Biochemist: What is the target?

Structural biologist: A bacterial GIY-YIG family nuclease, possibly just one domain. The site combines charged and nonpolar helical surfaces with a glycine-rich loop. Every structure and binding change here is computed, not measured.

Biochemist: The target reads: MEVRYELETGWPVNSTLQQRISAYIRSDRAKKFKVGITNNPERRASSYDTQCAIQRATKYDEMIVVYQTQSKRNLDQMERFLIEYYDGNSDNINNGGGGPKGDPPYFLYVVRRRLCR

The starting minibinder, our first template, reads: QLKKDPEELTEEEVVEVAKEGARKMYKDLLAEGIVDENANKLPSATSREAIEDYNDLLNLKMHLKQKGGMSDAEILALMHQ

In the binder's second helix, take glutamate 49 to arginine, aspartate 56 to glutamate and leucine 60 to proline. Both acids pair with target Arg44, and the leucine rests on target Thr50 and Ile54. Does this mutant qualify as an improvement?

Structural biologist: It doesn't; predicted binding falls sharply, and no reliable complex emerges. Arginine may repel target Arg44, and proline probably disrupts the helix.

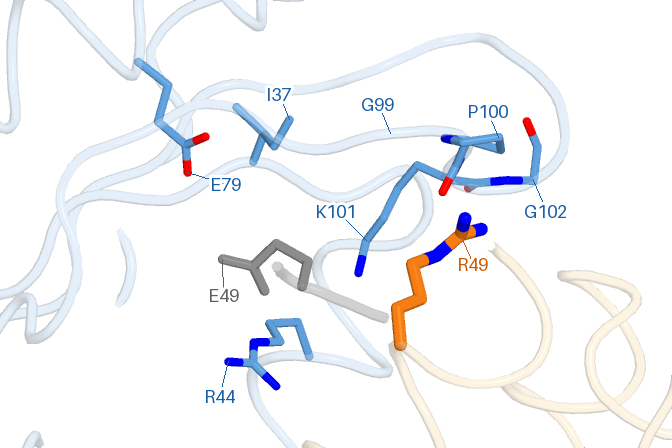
Glutamate 49 to arginine, overlaid on the template's pose near target Arg44 and Lys101, with old side chains gray, new ones orange and target residues blue. Each close-up shows one of several predicted models, with close polar atoms joined by dashes; the discussion ignores those that don't recur across predictions.

Biochemist: Should glycine 21 to alanine with leucine 60 to asparagine be avoided? Gly21, in the first helix, grazes target Thr50, which Leu60 also contacts.

Structural biologist: No, predicted binding rises greatly, making this the template. Ala21 sits against target Thr50, while binder Asn60 and Asn59 hydrogen-bond to target Gln51. Alanine may also steady the helix, but the contributions can't be separated.

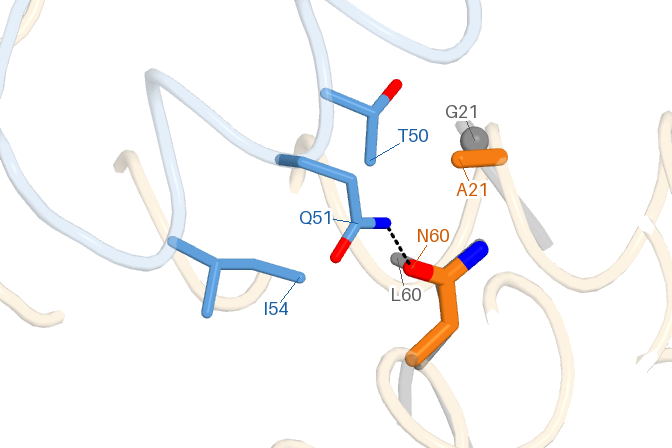
Glycine 21 to alanine and leucine 60 to asparagine, with target Thr50, Gln51 and Ile54.

Biochemist: Would glutamate 49 to glutamine with aspartate 53 to glutamate mature affinity? Glu49 hydrogen-bonds to target Thr38, Arg44 and Lys101; Asp53 pairs with the latter two.

Structural biologist: No, predicted affinity erodes badly, leaving no dependable pose. Losing one charge and displacing another may spoil the fit to this basic patch.

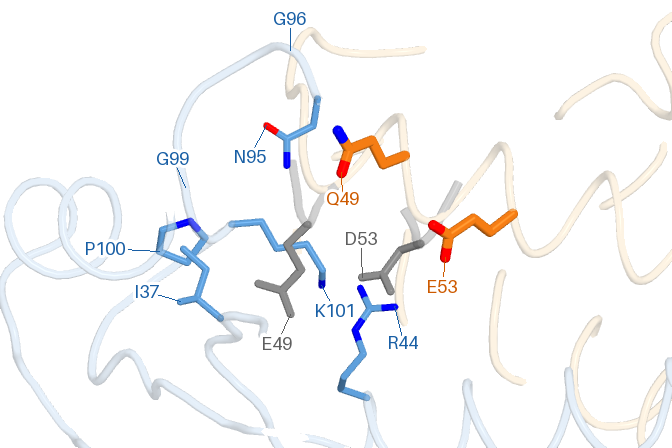
Glutamate 49 to glutamine and aspartate 53 to glutamate, overlaid on the template's pose near target Arg44 and Lys101.

Biochemist: Arg48, in the second helix, pairs with target Asp76 and Glu79, and Asn60 bonds to target Gln51. Does arginine 48 to lysine with asparagine 60 to leucine hurt or help?

Structural biologist: It hurts, in the prediction. Lys48 only brushes target Glu79, and binder residues 59 and 60 both lose their bonds to target Gln51. Either loss could matter.

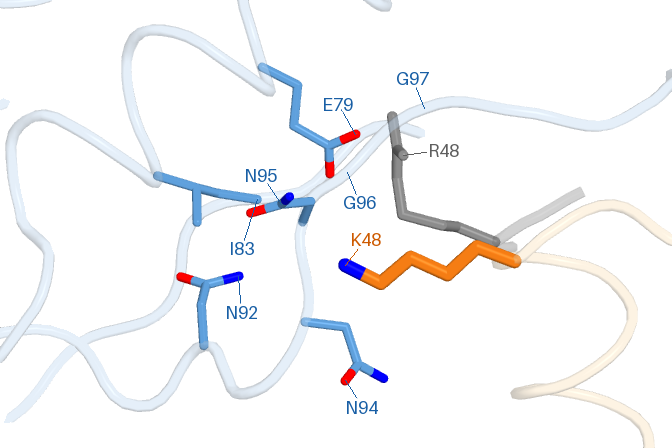
Arginine 48 to lysine, near target Glu79 and Asn95.

Biochemist: Is binding better after the loop mutations leucine 2 to valine and serine 47 to threonine? Leu2 has no lasting contact; Ser47 skims target Gly98 through Lys101.

Structural biologist: It's predicted to be worse. Val2 stays free, Thr47 meets target Gly98 and Gly99, and binder Asn59 loses its hydrogen bond. The local contacts don't explain the decline.

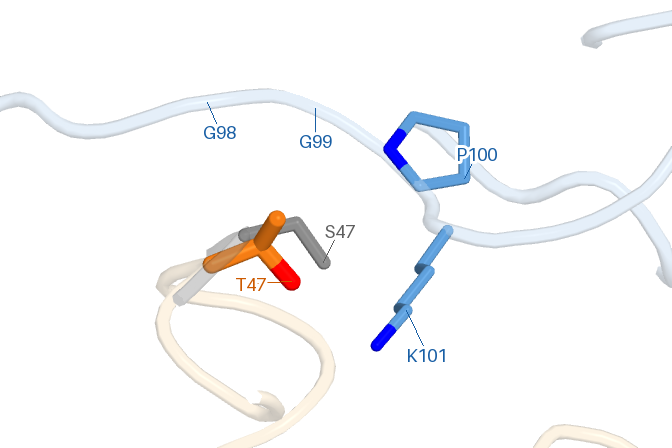
Serine 47 to threonine, beside target Gly98 through Lys101.

Biochemist: Which way does leucine 9 to alanine with aspartate 56 to isoleucine push binding? Loop residue Leu9 lies against target Ala53; Asp56 engages target Arg44, Ser47 and Gln51.

Structural biologist: Steeply downward, as modelled. Ala9 keeps only a backbone bond to target Arg56, and Ile56 merely leans on target Ser47. Lost packing and lost polar bonds may both contribute.

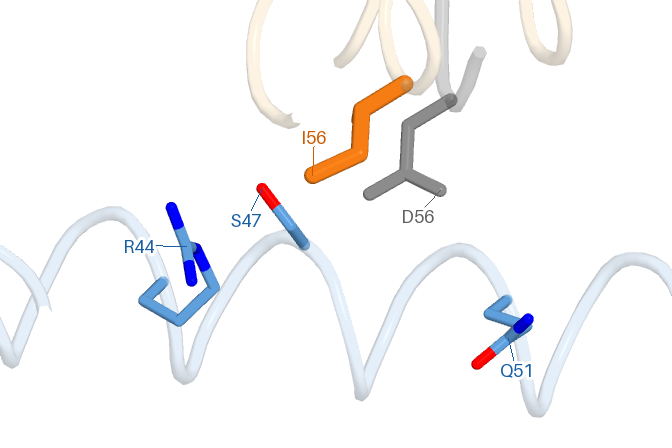
Aspartate 56 to isoleucine, with target Arg44, Ser47 and Gln51.

Biochemist: Does aspartate 56 to asparagine with histidine 63 to aspartate make the cut? Asp56 has those same partners, and His63, further along its helix, covers target Ile54.

Structural biologist: It doesn't; predicted binding plunges, without a trustworthy pose. Asparagine can't form a salt bridge, and aspartate probably suits that nonpolar neighbor poorly.

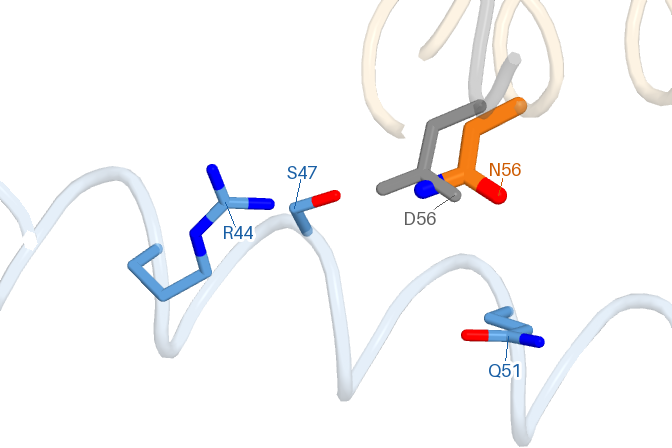
Aspartate 56 to asparagine, with target Arg44, Ser47 and Gln51.

Biochemist: Should I avoid combining threonine 10 to serine, glutamate 32 to alanine and arginine 48 to lysine? Thr10 is a free loop residue, first-helix Glu32 pairs with target Arg43 and Lys101, and Arg48 with target Asp76 and Glu79.

Structural biologist: Yes, predicted binding drops heavily. Ser10 grazes target Arg56, Ala32 loses contact, and Lys48 keeps target Glu79 but not Asp76. The missing salt bridges are plausible causes.

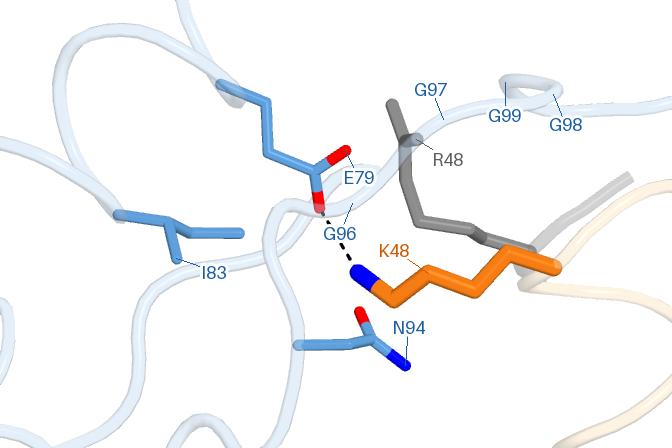
Arginine 48 to lysine, near target Glu79 and Gly96.

Biochemist: Is aspartate 56 to tryptophan with asparagine 59 to serine affinity-maturing? Asp56 bonds to target Arg44 and Ser47, and Asn59 to target Gln51.

Structural biologist: No, computed affinity falls a long way. Trp56 lies against target Thr50 and Gln51, while Ser59 hardly reaches target Ile54. Bulk apparently can't replace those polar bonds.

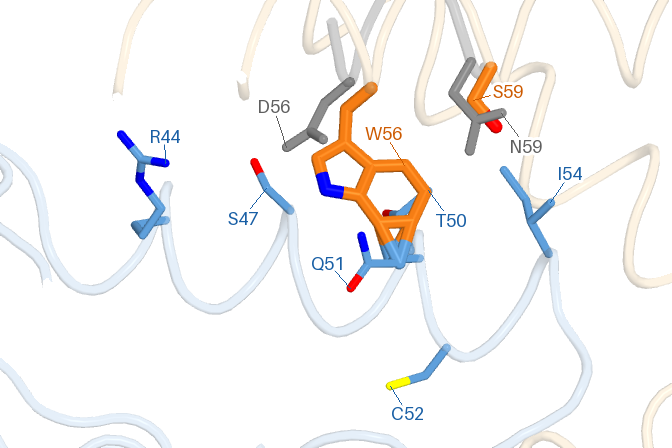
Aspartate 56 to tryptophan and asparagine 59 to serine, near target Thr50, Gln51 and Ile54.

Biochemist: Does glutamate 49 to aspartate with glutamate 52 to glutamine hurt or help? Glu49 bonds to target Thr38, Arg44 and Lys101; helical neighbor Glu52 pairs with target Lys34 and Arg44.

Structural biologist: It helps predicted binding and becomes the template. Asp49 forms a salt bridge with target Arg44 and nestles against target Pro100 and Lys101. Gln52 hydrogen-bonds to target Arg44 and Tyr48. Perhaps the shorter acid fits better, or the amide relieves crowding among negative charges.

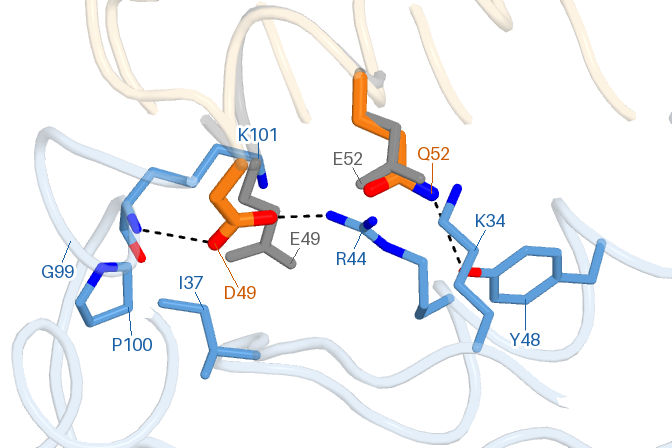
Glutamate 49 to aspartate and glutamate 52 to glutamine, with target Arg44, Tyr48 and Lys101.

Biochemist: Is binding better after proline 6 to lysine, glutamate 32 to alanine and alanine 50 to glycine? Loop residue Pro6 rests on target Cys52 and Arg56 through Thr58. Glu32 pairs with target Arg43 and Lys101, and second-helix Ala50 touches that lysine.

Structural biologist: It's far worse, by prediction. Lys6 scarcely makes contact, Ala32 and Gly50 disengage, and binder Glu7 releases target Thr58. Glycine may also loosen the helix.

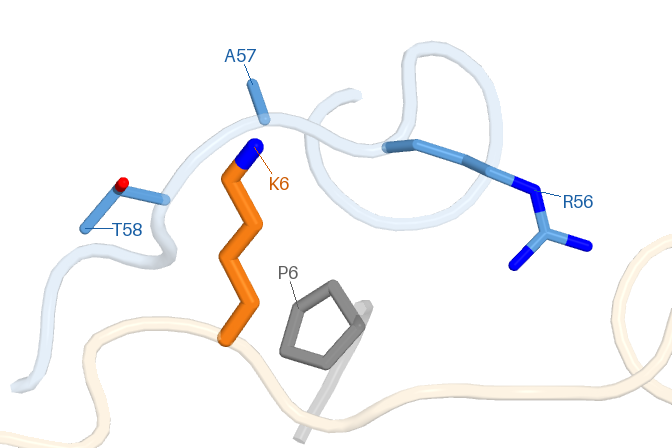
Proline 6 to lysine near target Arg56 through Thr58, with the template overlaid on the mutant's pose.

Biochemist: Where do glutamate 7 to proline, aspartate 49 to glutamate and aspartate 53 to histidine push binding? Loop residue Glu7 bonds to target Thr58. Both aspartates engage target Arg44 and Lys101, and Asp53 also reaches target Arg43.

Structural biologist: Far downward in the prediction, with no credible pose. Glutamate at 49 was tolerated earlier, so I suspect the acids lost at 7 and 53.

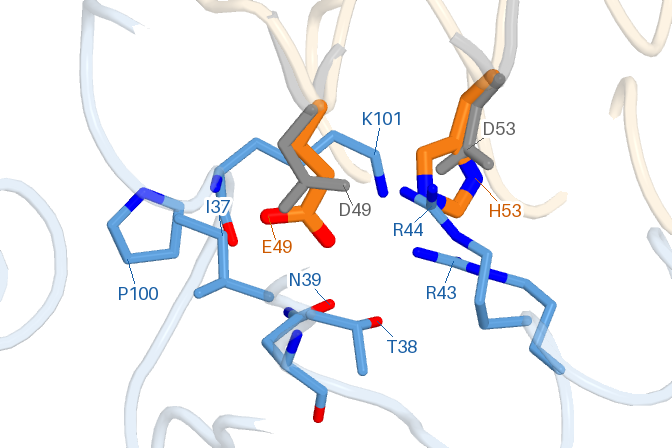
Aspartate 49 to glutamate and aspartate 53 to histidine, overlaid on the template's pose near target Arg43, Arg44 and Lys101.

Biochemist: Do leucine 9 to glutamate, arginine 48 to alanine and alanine 50 to serine earn a place? The old residues contact target Ala53, Glu79 and Lys101, respectively.

Structural biologist: They don't; expected binding collapses, and the placement is uncertain. Alanine can't pair with target Glu79, and both other mutations make nonpolar contacts polar, so any could contribute.

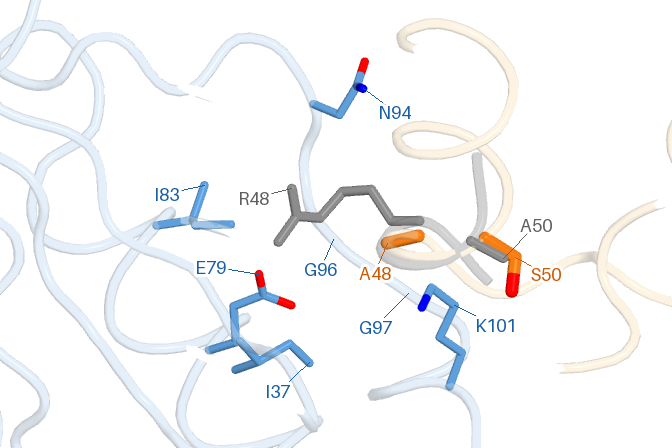
Arginine 48 to alanine and alanine 50 to serine, overlaid on the template's pose near target Glu79 and Lys101.

Biochemist: Should aspartate 53 to asparagine with asparagine 59 to glutamine be avoided? Asp53 pairs with target Arg43, Arg44 and Lys101; Asn59 bonds to target Gln51.

Structural biologist: Yes, modelled binding drops. Asn53 only hydrogen-bonds to target Arg44, and Gln59 loses its bond. Charge probably matters at 53, and length at 59.

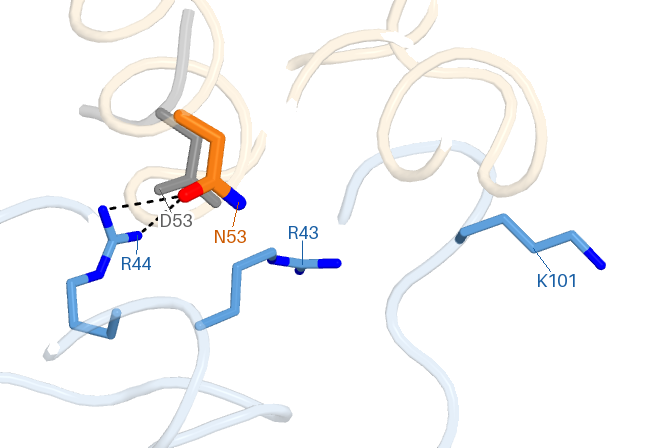
Aspartate 53 to asparagine, with target Arg43, Arg44 and Lys101.

Biochemist: Would glutamate 32 to aspartate with histidine 63 to phenylalanine mature affinity? Glu32 bridges target Arg43 and Lys101; His63 covers target Ile54.

Structural biologist: No, predicted affinity erodes severely. Asp32 keeps target Arg43 and touches target Gly102, but it and binder Asp49 release target Lys101. Phe63 still covers target Ile54, so the contacts don't single out a cause.

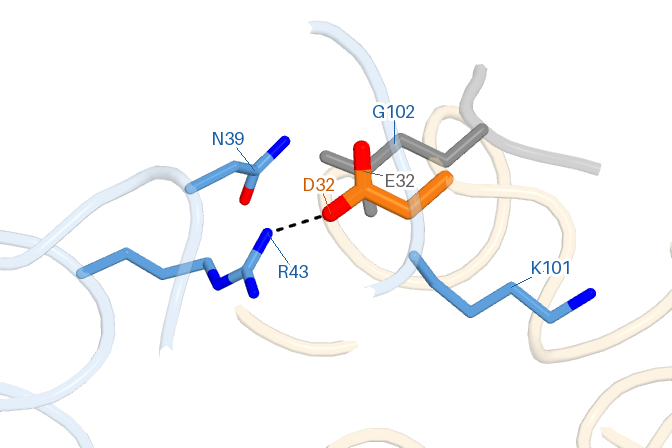
Glutamate 32 to aspartate, with target Arg43, Lys101 and Gly102.

Biochemist: Do valine 14 to leucine, glutamate 32 to aspartate and alanine 39 to glycine hurt or help? First-helix Val14 contacts target Ala53 and Ile54, Glu32 has the same partners, and loop residue Ala39 has none.

Structural biologist: They help predicted binding, giving a new template. Leu14 may fill the same nonpolar patch better, and Gly39 stays free. Asp32 engages target Asn39, Lys101 and Gly102, and binder Asp5 gains target Lys59. Asp32 is apparently tolerable, which casts suspicion on Phe63 in the previous mutant without proving it responsible.

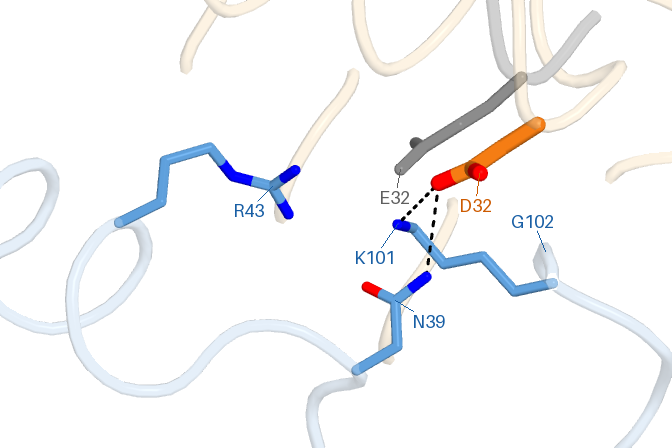
Glutamate 32 to aspartate, with target Asn39, Arg43, Lys101 and Gly102.

Biochemist: Which design is best overall?

Structural biologist: That one, carrying Leu14, Ala21, Asp32, Gly39, Asp49, Gln52 and Asn60. Its interface is confidently modelled, and its predicted binding far exceeds the start's.

It reads: QLKKDPEELTEEELVEVAKEAARKMYKDLLADGIVDENGNKLPSATSRDAIQDYNDLLNNKMHLKQKGGMSDAEILALMHQ

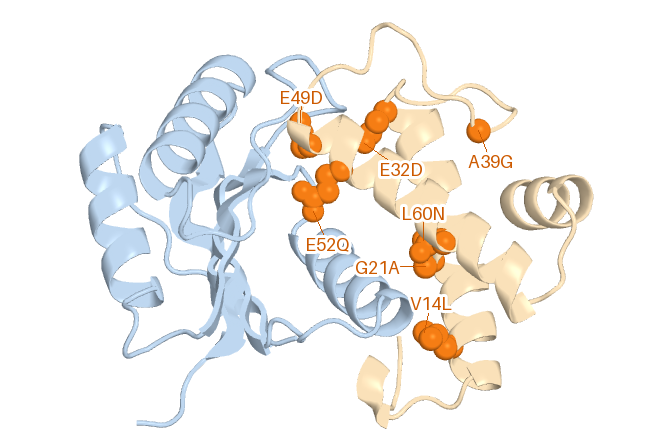
The final complex, target pale blue and binder pale orange, with side chains that differ from the start as orange spheres.

Biochemist: What does this target want from a binder?

Structural biologist: The predictions favor acids at binder positions 32 and 53, facing the target's Arg43, Arg44 and Lys101 patch, and Asp49 paired with Gln52, though Asp49 ends up near the like-charged target Asp76. They favor binder Arg48 for target Glu79, and short polar Asp56, Asn59 and Asn60 around target Ser47 and Gln51. Binder Leu14 and His63 cover target Ile54.

They argue against shortening binder Arg48, neutralizing Asp53, replacing Asp56 or His63, and putting proline or glycine in the second helix. Since mutations came in groups, each single-position preference remains an inference.